# A nanobody against ribosomal protein bL9

The surface covered by this nanobody (VHH) lay on bacterial large ribosomal subunit protein bL9. It was mostly helical, with an adjoining loop, and mixed charged side chains with a few nonpolar ones. All structures and outcomes described here were predicted by a structural model and remain unverified by experiment.

Target sequence: MEIILLKDFEKLGTRGQVVKVADGYGRNYLLPKKLAVAATPANRKWVEQLRTRFLKEEATEKADAEELATILANASVSFTRKAGEQQTLFGSVTSLDIAEGLAAQGFKIDRRKIHLDAPLKVLGEYDVAVKLHRDVTTSIKVKIAAEGEAPSATPAPAEAKPAEKGAS

Starting nanobody: QVQLVESGGGLVQAEGSLRLSCLVSGDTFSRASVGWYRQAPGKQREFVARISRDGTIIYADSVRGRFTISKDNSKKTLYLQMGSLQPEDTAVYYCRLRGGDDYWGQGTQVTVSS

Predicted complex (target, then binder):
């Protein structure tokens, strides 16, 4: 029988795909569990409309991520840490530390979106990637200064206004 | 059909508090990006706060630390708790929902007297 998948199946196909399955598998599992629908002309149209809605939702998520990227482009996070020889920290700055620093500035962002290959172990300034969406990545400045120096955390922490893309 | 109805605006003295609500009709609320924008007289509409679809919360710099956005999916209601209000916060506040299509409320007036 021919059916249209409503879910992704690793061995059968992706959602929205028309596939041919054994009659028993379709009739006794996929259809009753609402994991698929019969491949009728009406259901093909319905699934096409559903795909269109998912594409609109993805475009909305991308637009939201682009708005956030604009706001974050002016953000920076500063840390003061004890350092030894060669400006090496006794500890490190992790993606969790960066997420907490951003949260103190009002950006509640999942640390998993902060792409840091390894914890930062040396004083300095870093550009750290933040992946907000599959197609939207921005970077933030991370500054690590030695303890006992005047940590002018950020000389202008977003006094420059982010681009006003406003409501649309 | 999605409709957004803001409430809770009004006149408040400086340093006061106010809580805005946005009731959303329809079934898209829990899966949508929802937020607040505001427009002061003679200015462009500006972003205030958002809860993205993935739960990420974002505040504009000007309201960070004073405003708290939240939502209740069971009541289909978006909230904005506004504290330490200043005259500069005077504006029409708009609720926005993005969930495929883009929807705006009609706005609620917030006026902060000095």

Residues are numbered sequentially along each chain, not by an antibody scheme. Each variant made one replacement in the best design so far and was compared with it.

## 1. G100Y in CDR3

According to the model, G100Y likely had little effect on binding. Neither the starting design nor the variant could be placed reliably on the target, so no contacts could be assigned to the added aromatic ring. Glycine stayed.

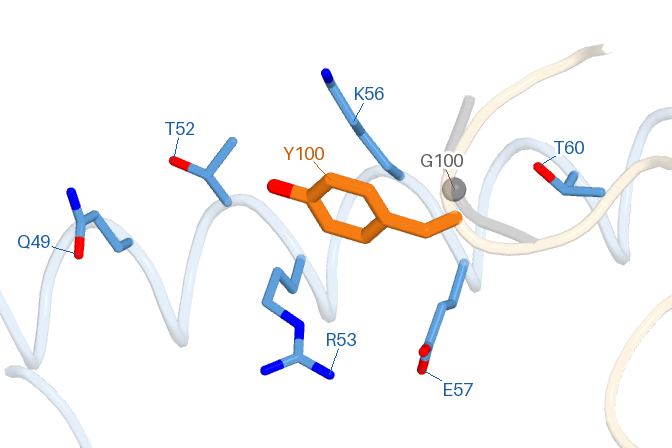
G100Y near target R53, K56, E57 and T60, with the old side chain in gray, the new one in orange and target residues in blue. Each close-up shows one of several predicted models, with close polar atoms joined by dashes; some don't hold up in repeat predictions, and the text doesn't count them.

## 2. R98F in CDR3

After R98F, the binder was predicted to bind more loosely. A flexible, positive side chain became a nonpolar ring, but without a dependable pose for either design, contacts could not explain the decline. Arginine was retained.

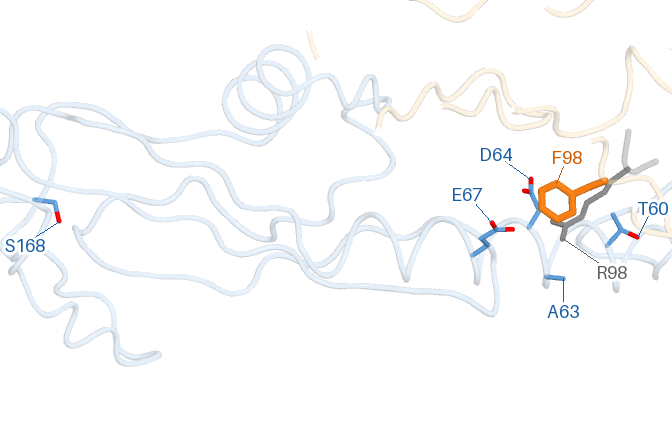
R98F with target T60, A63, D64 and E67.

## 3. G100R in CDR3

Modelling G100R suggested essentially unchanged binding. A positive charge did no more here than the aromatic ring had, and the binder's placement remained uncertain. The starting design stood.

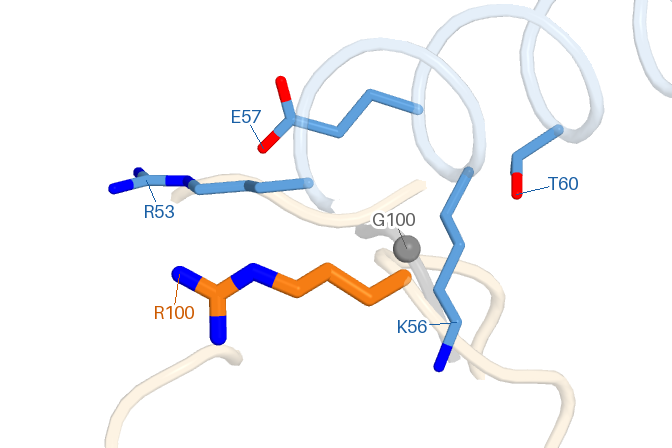
G100R with target R53, K56, E57 and T60.

## 4. I58A in CDR2

For predicted binding, I58A was beneficial. The binder now took up a defined pose, in which its A58 rested against F107 in the target's loop. A methyl group suits such a nonpolar neighbour, but with no reliable earlier pose, the reason for its advantage over isoleucine was unclear. This became the best design so far.

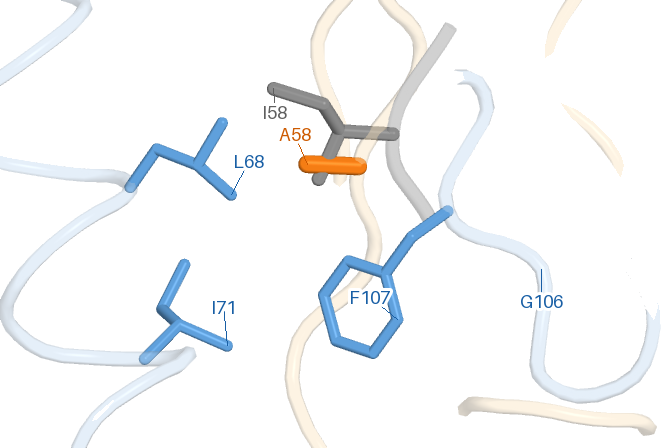
I58A with target L68, I71, G106 and F107.

## 5. R98H in CDR3

By the model's account, R98H likely left binding much as it was. Arginine had lain against target T60 and formed salt bridges with target D64 and E67. Histidine kept the T60 contact and hydrogen-bonded to D64, while binder T56 gained a hydrogen bond to target K113. These bonds may have offset the lost salt bridges. The replacement was not adopted.

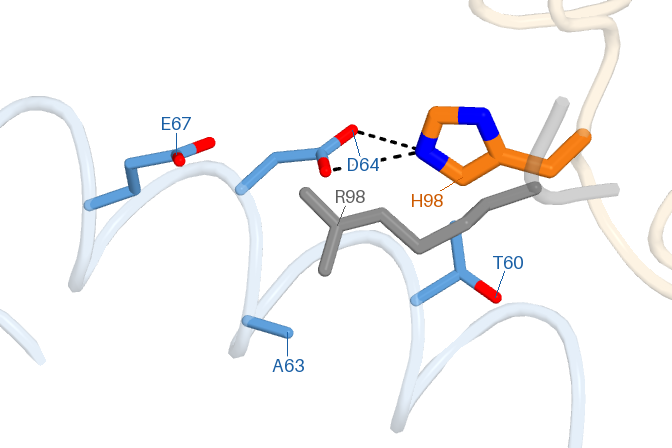
R98H with target T60, A63, D64 and E67.

## 6. S52N in CDR2

After S52N, the binder was expected to bind far more loosely. Serine had only grazed target D64, yet with asparagine the binder no longer had a reliable pose. The position may have had too little room for the larger amide, and serine was kept.

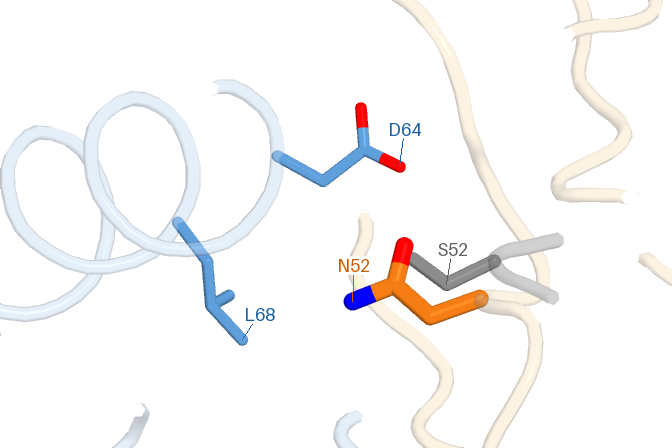
S52N with target D64 and L68.

## 7. S33E in CDR1

The calculation for S33E pointed to much poorer binding. Serine had hydrogen-bonded to target D64, whereas the variant could not be placed with confidence. Glutamate probably brought both excess bulk and a repelling charge toward target D64 and E67. It was discarded.

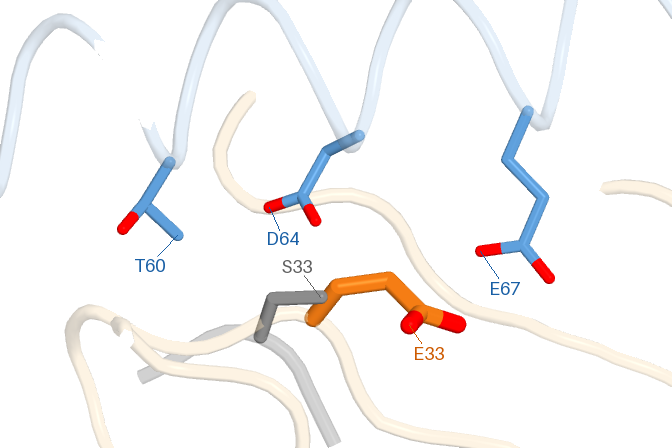
S33E with target T60, D64 and E67.

## 8. I57R in CDR2

For modelled binding, I57R was detrimental. Like isoleucine, arginine leaned on target K108 and shared a backbone-to-backbone hydrogen bond with it, but it also set a positive charge beside that lysine. Repulsion plausibly outweighed a new contact between binder R53 and target E61. Isoleucine stayed.

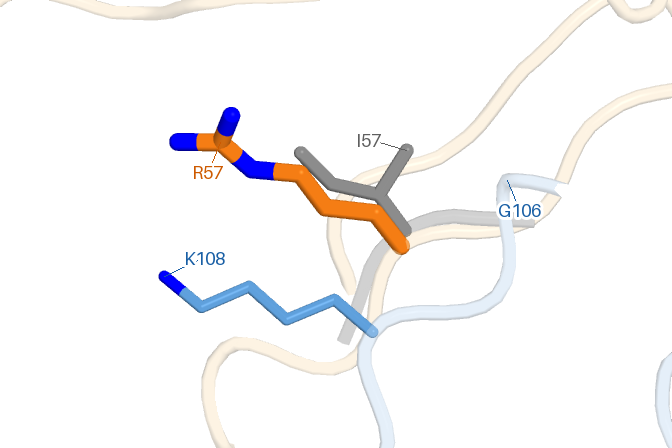
I57R with target G106 and K108.

## 9. G99W in CDR3

From what the model showed, G99W likely enhanced binding. Glycine had scarcely reached target E57 and T60, whereas tryptophan lay against target R53, K56 and E57. Such charged side chains have hydrocarbon stems, and covering them with a broad indole ring probably contributed to the gain.

Elsewhere, binder F47, R53 and R98 gained contacts with target E67, T60 and A63, respectively, while binder D101 lost its salt bridge to target K56. The variant, carrying A58 and W99, became the best design so far.

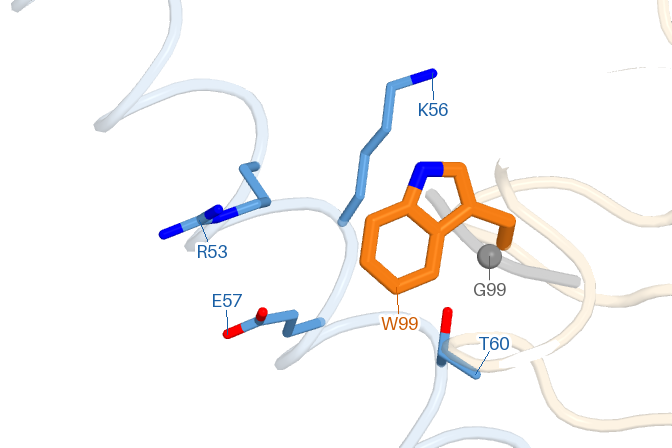
G99W with target R53, K56, E57 and T60.

## 10. S52R in CDR2

After S52R, predicted binding was far weaker. Serine had by now formed a hydrogen bond to target D64, and arginine left the binder without a dependable pose, although its charge complemented that aspartate. Together with S52N, this suggested a limit on size. Serine remained.

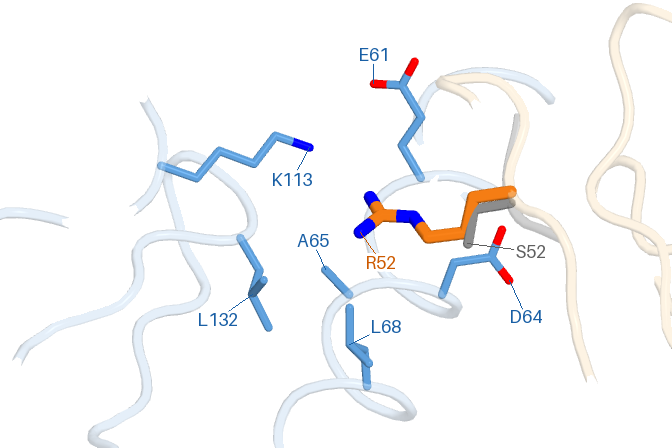
S52R with target E61, D64, A65 and L68.

## 11. R98P in CDR3

Modelling R98P indicated much poorer binding. Arginine had touched target T60 and A63 and formed a salt bridge with target D64, but the variant's placement was uncertain. Proline could not supply that charge pairing, and its rigid backbone may also have distorted CDR3. It was rejected.

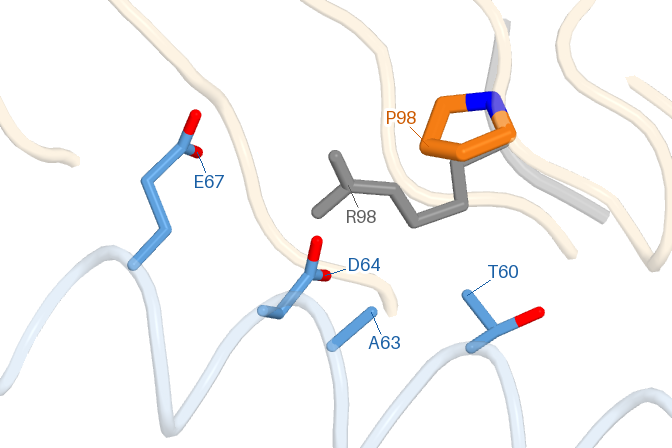
R98P, with the variant laid onto the earlier design's pose, beside target T60, A63, D64 and E67.

## 12. I57V in CDR2

For computed binding, I57V was about neutral. The shorter valine gave up packing against target K108 but preserved the backbone hydrogen bond to it. That packing therefore seemed dispensable, consistent with charge having been the trouble with I57R. The best design so far kept isoleucine.

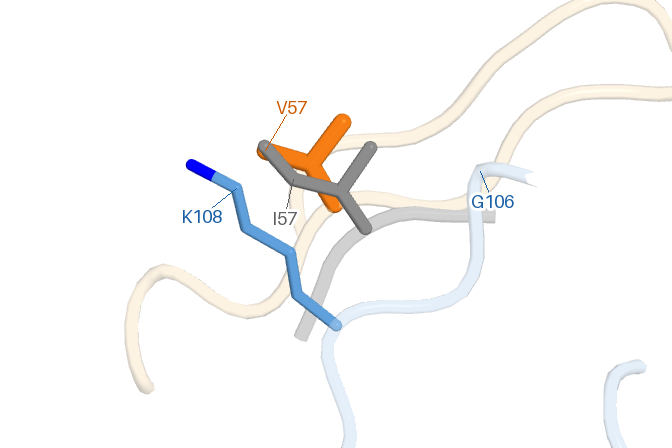
I57V with target G106 and K108.

## 13. G55R in CDR2

According to the model, G55R likely made little difference to binding. Glycine had only brushed target K108, and arginine found no lasting partner, as might happen at the rim of an interface. Binder R31 gained a contact with target R53, while binder F47 lost its contact with target E67. The replacement was not carried forward.

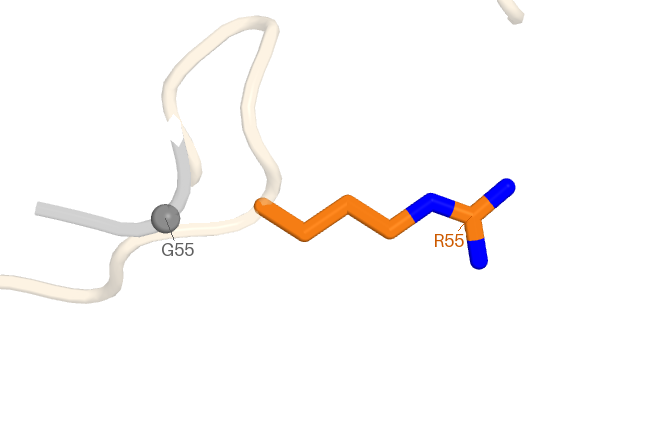
G55R, with no target residue close enough to be drawn.

## 14. A58I in CDR2

After A58I, the binder was predicted to bind more tightly. Alanine had reached only target F107, whereas isoleucine spanned target L68 and F107. Fuller coverage of this nonpolar patch apparently outweighed the loss of the hydrogen bond from binder S52 to target D64, the salt bridge from binder D54 to target K113, and the backbone bond from binder I57 to target K108.

The replacement undid I58A, which had itself been favored. Only W99 distinguished the two comparisons, so the preferred residue at position 58 evidently depended on CDR3, perhaps through how the binder was seated. This variant became the best design so far.

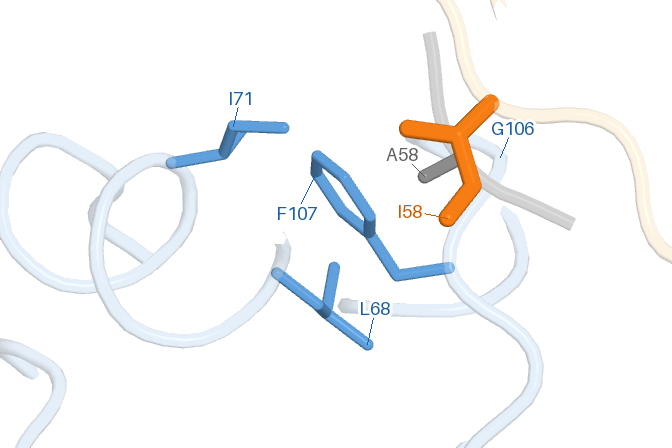
A58I with target L68, I71, G106 and F107.

## 15. R98T in CDR3

The prediction for R98T suggested poorer binding. Arginine had rested on target T60 and A63 and made salt bridges with target D64 and E67. Threonine kept only the T60 contact, presumably being too short to reach the carboxylates, and binder I58 also lost touch with target F107. Arginine was kept.

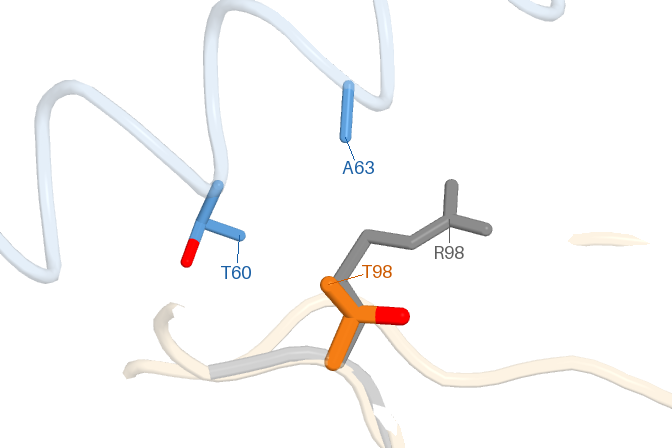
R98T, with the old binder laid onto the new pose, beside target T60 and A63.

## 16. S33Y in CDR1

For predicted binding, S33Y was strongly detrimental. In place of serine's hydrogen bond to target D64, tyrosine pressed against that residue and hydrogen-bonded to target E67. Binder S52 regained its bond to target D64, but binder F47, R50 and R64 lost their packing against target E67, D64 and Q105, respectively. The bulky ring probably disturbed the surrounding fit, and serine stayed.

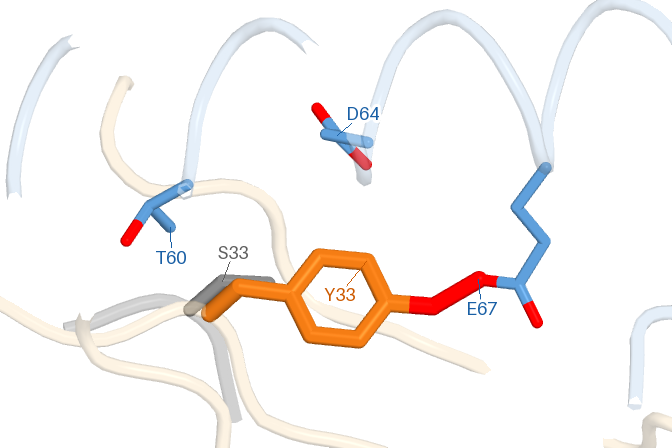
S33Y with target T60, D64 and E67.

## 17. R98F in CDR3

By the model's account, R98F, now made alongside W99, likely diminished binding. Phenylalanine preserved arginine's contacts with target T60 and A63 but not its salt bridges to target D64 and E67. Binder R50 gained packing against target E67, and binder S52 and R53 gained contacts with target D64. Meanwhile, binder Y37 and I58 lost packing against target E67 and F107, respectively. Nonpolar bulk seemed an inadequate substitute for a polar link to the acidic patch, and arginine was retained.

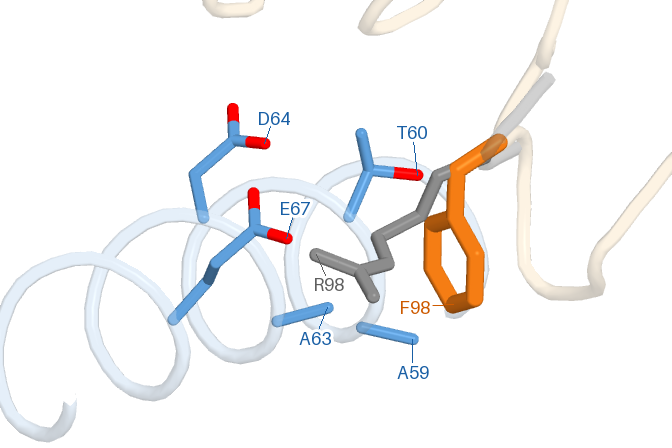
R98F with target A59, T60, A63, D64 and E67.

## The final design

The best design overall was variant 14: QVQLVESGGGLVQAEGSLRLSCLVSGDTFSRASVGWYRQAPGKQREFVARISRDGTIIYADSVRGRFTISKDNSKKTLYLQMGSLQPEDTAVYYCRLRWGDDYWGQGTQVTVSS

With position 58 restored, it differed from the start only by G99W. It was predicted to bind far better than the starting nanobody, although confidence in its modelled interface was only moderate.

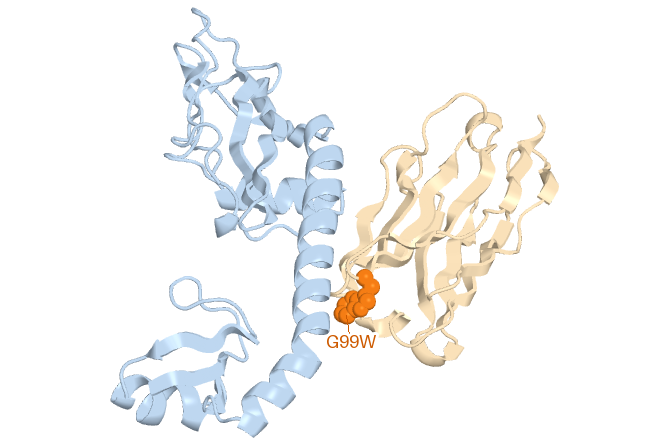
The whole final complex, with the target in pale blue, the binder in pale orange and the side chain introduced by G99W as orange spheres.

## What this target wanted from a binder

The predictions favored positive and hydrogen-bonding side chains around target D64 and E67. Binder R50 and R98 formed salt bridges with both, while binder R96 paired with E67. Binder S33 and Y37 hydrogen-bonded to D64 and E67, respectively. At binder position 98, only histidine, which still bonded to target D64, matched arginine, and it was tried only in an earlier design. Nearby, binder R53 paired with target E57 and E61.

On either side of this acidic centre, the model favored packing. Tryptophan at binder position 99 covered target R53, K56 and E57. With it present, isoleucine was preferred to alanine at binder position 58, against target L68 and F107. The binder's framework also took part, with F47 against target E67 and I71, and R64 against target Q105.

The predictions argued against enlarging binder S33 or S52, removing the polar reach of position 98 or putting proline there, and placing a positive charge at position 57 beside target K108. The replacements tried at binder positions 55 and 100 brought no predicted gain.